# Mutating a minibinder against a phage tail protein

The target is a phage tail protein from Paracoccaceae, possibly a single domain of it.

Target sequence: MKRSLMRWALTLEGPVSVPDGAGGAIAGWQARGVVHASLEPLTGREALAGAAGVSRVPYRIIVAAAPEGAPSRPGPRDRFRHGTRVFEILAVSAVGAAGQFLECRAIEEVTV

Starting binder: SVKKIIKDFWKKNKNKGMSEEEADELAEKLAKASKKKNEDYIRYYAYSFILFIGNEDPDEFLKYIKELFSQ

The two are predicted to dock like this:
Amino acid sequence: MKRSLMRWALTLEGPVSVPDGAGGAIAGWQARGVVHASLEPLTGREALAGAAGVSRVPYRIIVAAAPEGAPSRPGPRDRFRHGTRVFEILAVSAVGAAGQFLECRAIEEVTV
Amino acid sequence: SVKKIIKDFWKKNKNKGMSEEEADELAEKLAKASKKKNEDYIRYYAYSFILFIGNEDPDEFLKYIKELFSQ
Repeated sequence: MKRSLMRWALTLEGPVSVPDGAGGAIAGWQARGVVHASLEPLTGREALAGAAGVSRVPYRIIVAAAPEGAPSRPGPRDRFRHGTRVFEILAVSAVGAAGQFLECRAIEEVTV
Repeated sequence: SVKKIIKDFWKKNKNKGMSEEEADELAEKLAKASKKKNEDYIRYYAYSFILFIGNEDPDEFLKYIKELFSQ
């Protein structure tokens, strides 16, 4: 029986400081590319928010392993975006017999 | 051609989130990597497409792509 997977194009974003044109800078995010990913929630169901009014849903996100140094290679300071949904990357490890995929452990925070 | 193969597979799977523009860009990148014989990027773009269309059988698709480049 095959796993049920979501397959989405995600925007990979890295942290950046952007000049505001007035001599200051604003912390922000820079798109580095679109990656095609499989996503699987790790809890098996979306939990209702507990005491904090925020649902933190862990995800296993698999992408092809971009070459070292490529803009589309995700790292732990990065995040994925799908529309208004944001997935913060917590850890990245190579998987597959030849290291051809990266497993990204990520968290989506959903306000309730 | 590689571009045609990617676009045909994309059409069969268009409701899985890849836009036509994304499929065109991926097909172009894969074709470029193939002309340069850049195996790292050939594998990267092919595996990216396999995640989109398939059930985690990347070696079968990669064999198909490699056979086309041998012709």

The structures and binding effects described here may be plausible, but all are computed and none is measured.

Step 1. The binder takes G17W, in a loop, and F52Y, in helix 3, and ranks about the same as the starting design. Originally, G17 only grazes the target's R7 and A9, and F52 only grazes R7. Both new rings rest against target R7 and W8, and Y52 also reaches H36 and makes a backbone hydrogen bond to R7. Nearby, the binder's L51 picks up target S38. These added contacts bring no clear gain in computed binding, so the starting design remains the current lead.

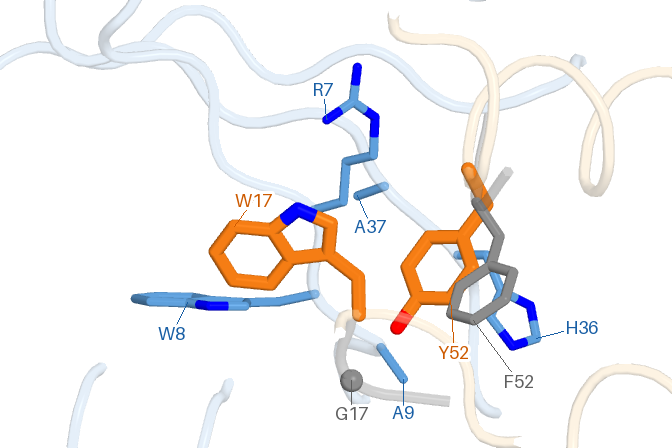
G17W and F52Y beside target R7, W8, A9, H36 and A37, with old side chains in gray, new ones in orange and target residues in blue. These views use one predicted model apiece and draw its polar contacts as dashes; the text counts only contacts that most of the models share.

Step 2. With L51W and F52D, both in helix 3, computed binding goes down. In the current lead, L51 nestles against the target's I62, V63 and F101 and forms a backbone hydrogen bond to R7. The variant cannot be placed reliably on the target, so its contacts are unknown. Tryptophan may be too large for the leucine's spot, or aspartate may be costly beside a hydrophobic patch, but the two effects cannot be separated. Neither mutation is kept.

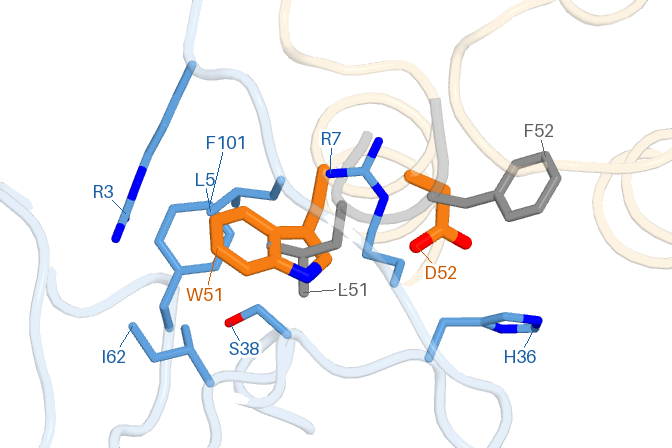
L51W and F52D, shown with target residues including R7, H36, S38, I62 and F101.

Step 3. D40E lengthens an acidic side chain in helix 3 and leaves the ranking essentially unchanged. The aspartate only brushes P67, in a target loop, while the glutamate reaches far enough to lie against it. An extra methylene can offer a proline ring some nonpolar surface, but here that seems to count for little. The current lead keeps D40.

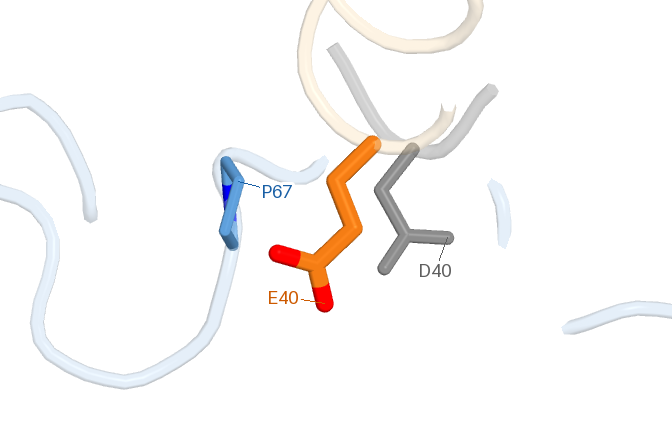
D40E next to target P67.

Step 4. Y44V, also in helix 3, ranks worse and is dropped. The binder's Y44 lies along target A64, A65, A66 and P67, where a strand runs into a loop. Alanines and proline present a low, largely nonpolar surface that suits a broad ring. The valine variant has no dependable bound structure, and a reasonable inference is that its short, branched side chain cannot cover this stretch, even though it is hydrophobic.

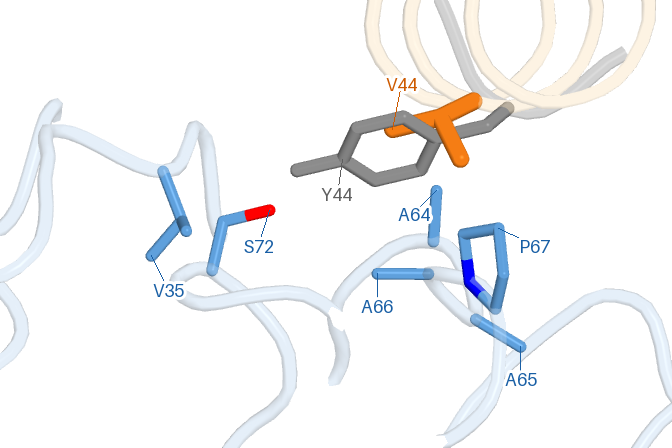
Y44V with target V35, A64, A65, A66, P67 and S72.

Step 5. The same tyrosine becomes asparagine, Y44N, and computed binding goes down sharply. Where the lead has a ring spread over target A64 to P67, the variant yields no trustworthy arrangement to inspect. Asparagine is both smaller than tyrosine and much more polar than valine, so it probably gives up nonpolar contact as well as reach. Y44 stays.

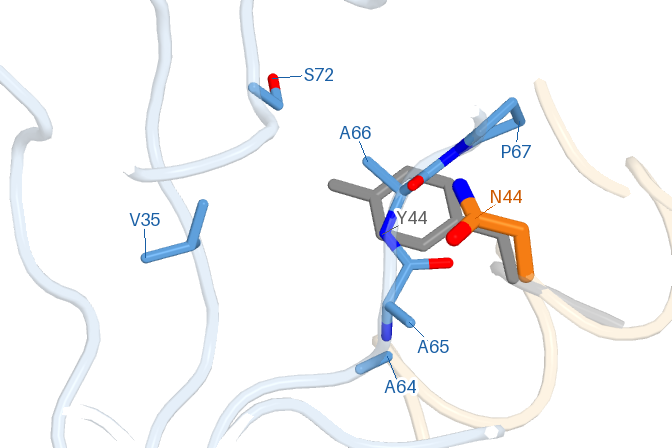
Y44N laid onto the earlier design's pose, near target V35, A64 to P67 and S72.

Step 6. L51R in helix 3 is paired with G54L in the following loop, and the design ranks worse. Before the change, L51 sits against target I62, V63 and F101, and G54 makes only glancing contact with R7. Afterward, the binder's placement is uncertain. A charged arginine would seem a poor match for that hydrophobic patch, especially near the target's own R7, though losing a flexible loop glycine could also hurt. Both mutations are discarded.

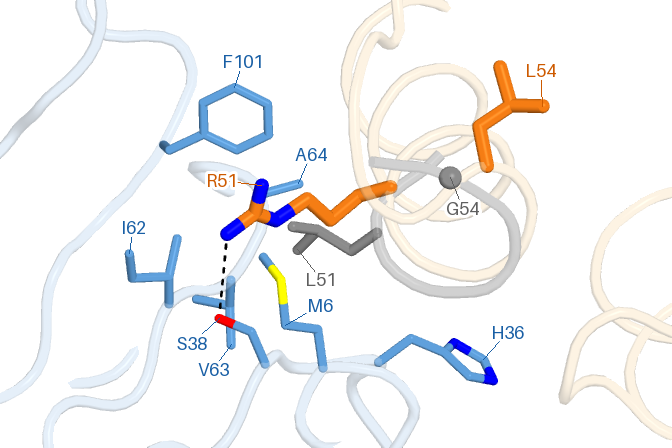
L51R and G54L, shown with target residues including M6, S38, I62, V63 and F101.

Step 7. D40G removes a side chain from helix 3, and computed binding holds about level. Glycine skims target P67 just as aspartate does, which suggests that the acid adds little to this interface. The starting design is still the current lead.

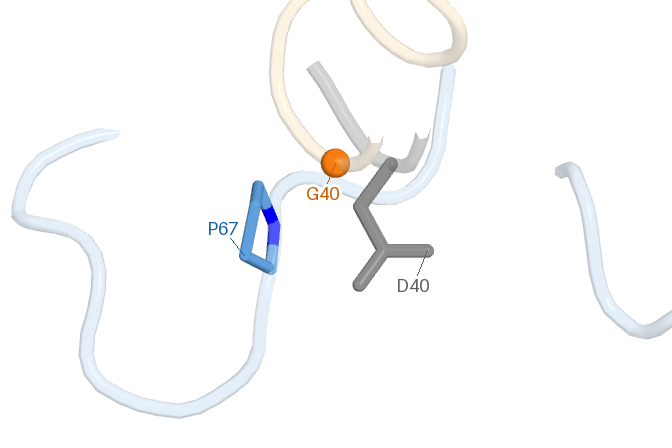
D40G next to target P67.

Step 8. Combining F52G in helix 3 with F69I in helix 4 gives a design that ranks far better. The contacts do little to explain why. F52 only grazes target R7, G52 lightly touches R7 and H36, and position 69 has no lasting contact with the target in either form. Removing the ring at 52 might let helix 3 settle more comfortably, or isoleucine at 69 might improve the binder's own packing. Neither mutation is tested alone, so the credit belongs to the pair, and both enter the current lead.

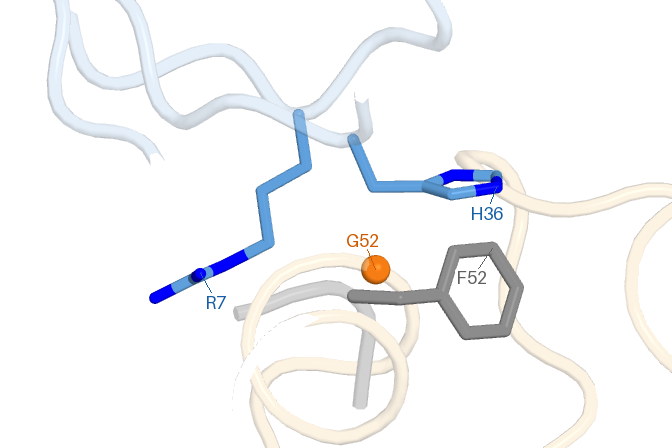
F52G beside target R7 and H36.

Step 9. D40G is now made on the new lead, and computed binding goes up. As in step 7, both aspartate and glycine make only faint contact with target P67, so the contacts offer no explanation. The different outcome may mean that the effect depends on the mutations at 52 and 69, or it may partly reflect variation between predictions. G40 is carried forward alongside G52 and I69.

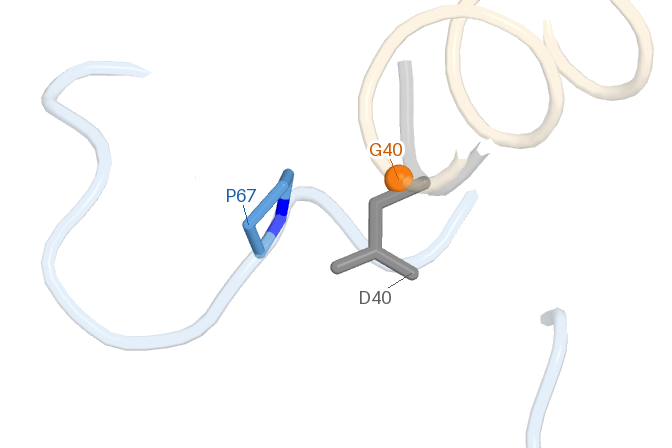
The D40G mutation, with target P67 drawn alongside.

Step 10. E22M, in helix 2, ranks worse than the current lead. The glutamate rests against target H36, and methionine keeps that contact while adding A9. A carboxylate can be a good polar partner for histidine, and it is also comfortable in water, so trading it for a nonpolar chain may cost more than the added contact returns. E22 is retained.

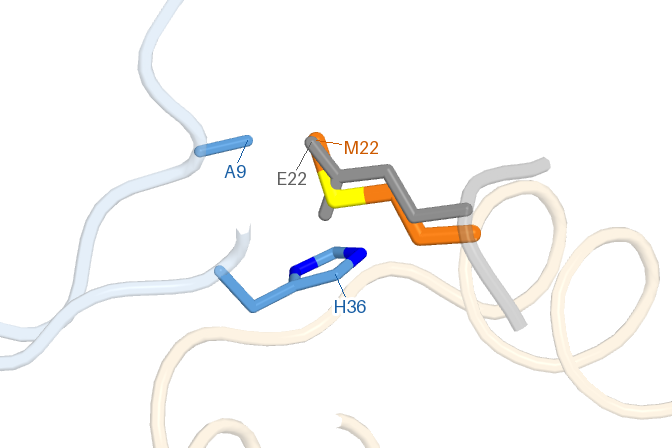
E22M with target A9 and H36.

Step 11. With S48L in helix 3, computed binding goes down steeply. The serine lies between the binder's Y44 and L51, about a helical turn from each, and only just reaches target H36 and A64. No convincing complex emerges for the leucine variant. The likely reason is space: a residue with little contact can still face a narrow gap, where a larger one would push its neighbors off the target. The lead keeps S48.

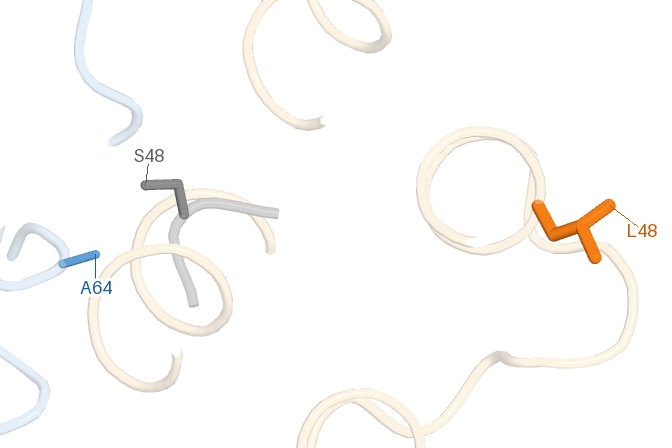
S48L laid onto the earlier design's pose, beside target A64.

Step 12. L51I swaps a helix 3 leucine for its isomer and ranks about the same. Isoleucine preserves the backbone hydrogen bond to target R7 and the contacts with I62 and F101, while trading V63 for A37. The patch appears to accept either shape of medium-sized aliphatic side chain. With no clear gain, L51 stays in place.

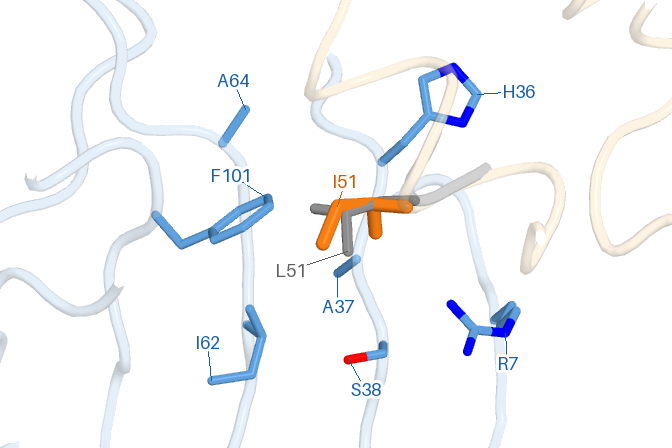
L51I among target R7, H36, A37, S38, I62, A64 and F101.

Step 13. Y47F takes the hydroxyl off a helix 3 tyrosine, and the design ranks worse. Both rings lean on target Q100 and F101, so a change of partners does not account for the drop. The hydroxyl may suit the partly polar surroundings of Q100, although no specific hydrogen bond is evident. The mutation is set aside.

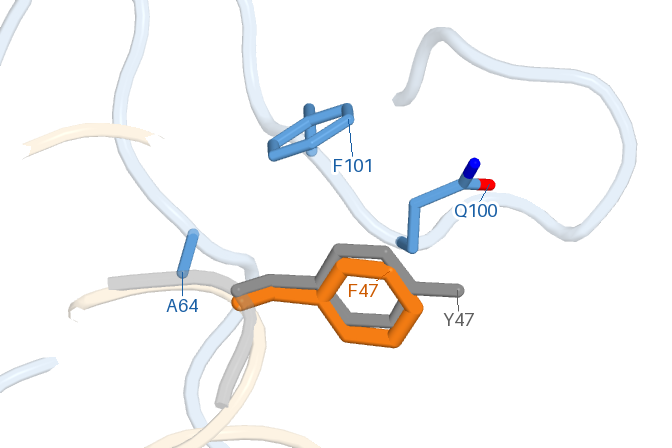
Y47F with target A64, Q100 and F101.

Step 14. Y44F and G52I go into helix 3 together, and the result ranks far worse. In the lead, Y44 covers target A64 to P67 and G52 sits lightly by R7 and H36, whereas the variant's position is too uncertain to read. A branched side chain at 52 may crowd the interface, or Y44 may need its hydroxyl. This step cannot tell those explanations apart, and neither mutation is kept.

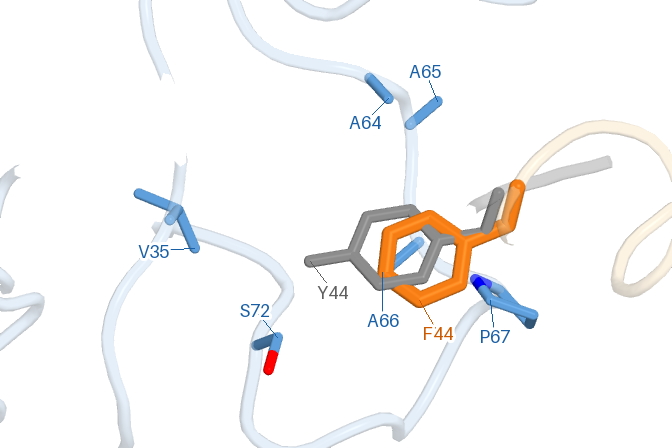
Y44F with target V35, A64, A65, A66, P67 and S72.

Step 15. Y41Q and Y44A replace two helix 3 tyrosines, and computed binding goes down by a wide margin. Both rings normally meet target P67, with Y44 extending across A64, A65 and A66. Without them, the binder has no well-defined place on the target. Steps 4 and 5 suggest that shrinking Y44 could be enough to cause this, so the importance of Y41 remains open. The current lead keeps both tyrosines.

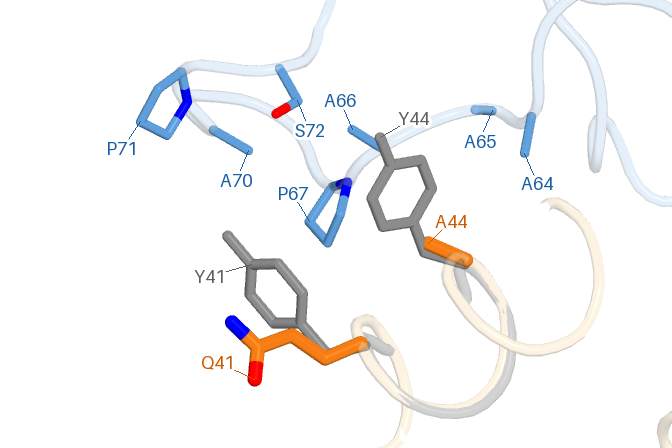
Y41Q and Y44A laid onto the earlier design's pose, near target A64 to P67, A70, P71 and S72.

Step 16. N55M, in the loop after helix 3, ranks better. Neither asparagine nor methionine stays in contact with the target, but the binder's L51 now also rests against target A37. The benefit may therefore be indirect, with the altered loop adjusting how the end of helix 3 sits on the target's strands. M55 joins the current lead.

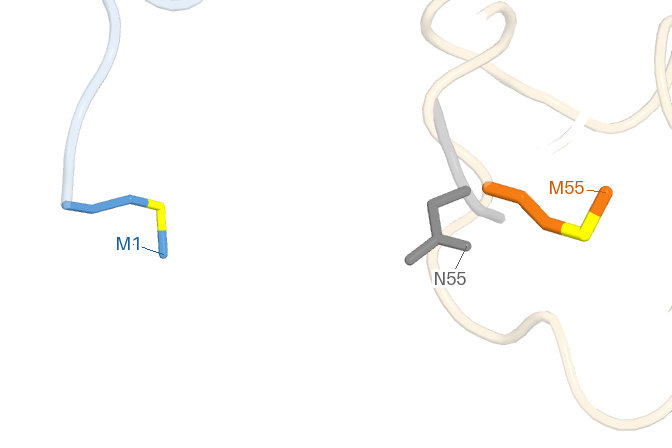
N55M, shown with target M1.

Step 17. G40D restores the original aspartate in helix 3, and computed binding is about unchanged. Either residue merely brushes target P67. Taken with steps 3 and 7, this suggests a tolerant position and argues against reading step 9 as a general preference for glycine. The lead retains G40.

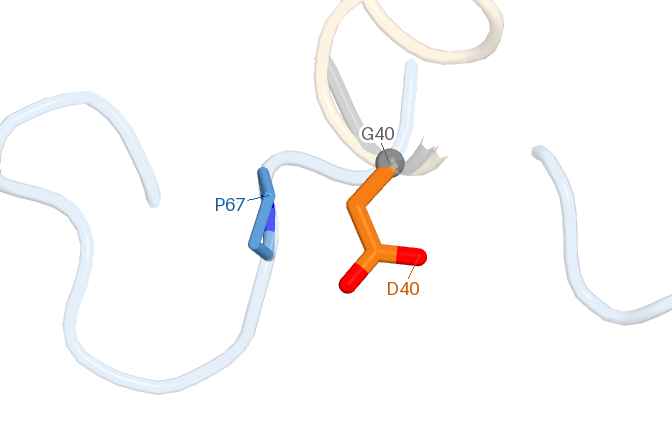
G40D next to target P67.

The best design overall is the one from step 16. It carries D40G, F52G, N55M and F69I, ranks far better than the start, and has a confidently predicted interface.

Final binder: SVKKIIKDFWKKNKNKGMSEEEADELAEKLAKASKKKNEGYIRYYAYSFILGIGMEDPDEFLKYIKELISQ

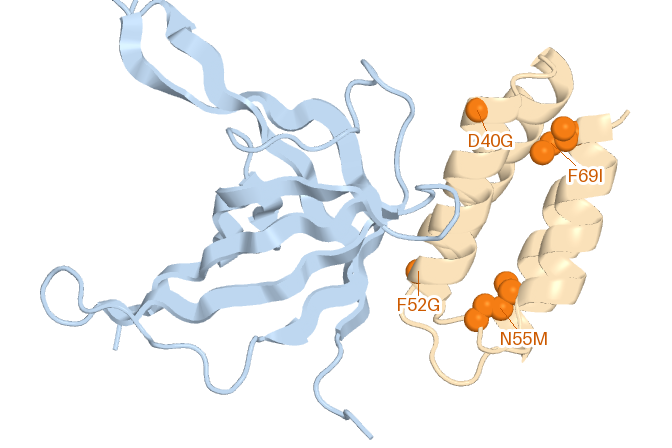
The whole final complex, with the target in pale blue, the binder in pale orange and the side chains that differ from the start as orange spheres.

For this target, the predictions favor an interface carried by the binder's helix 3. They favor tyrosine at 44, spread over target A64 to P67, and tyrosine over phenylalanine at 47, against Q100 and F101. Position 51 suits leucine or isoleucine, which meets the hydrophobic patch around target I62 and F101 while keeping a backbone hydrogen bond to R7. Outside that helix, glutamate is preferred to methionine at 22, beside target H36. The binder's Y41 and M18 add contacts with target P67 and H36 respectively, though their individual worth is untested.

The predictions disfavor a smaller residue at 44 and a bulky one like leucine in place of S48. Tryptophan or arginine at 51, and aspartate or isoleucine at 52, also look risky, although each appears only alongside another mutation. Extra contact alone is a poor guide to computed binding. The favored design leaves the main contact residues intact and changes positions that touch the target lightly or not at all: glycine at 52 together with isoleucine at 69, methionine at 55 and, less consistently, glycine at 40.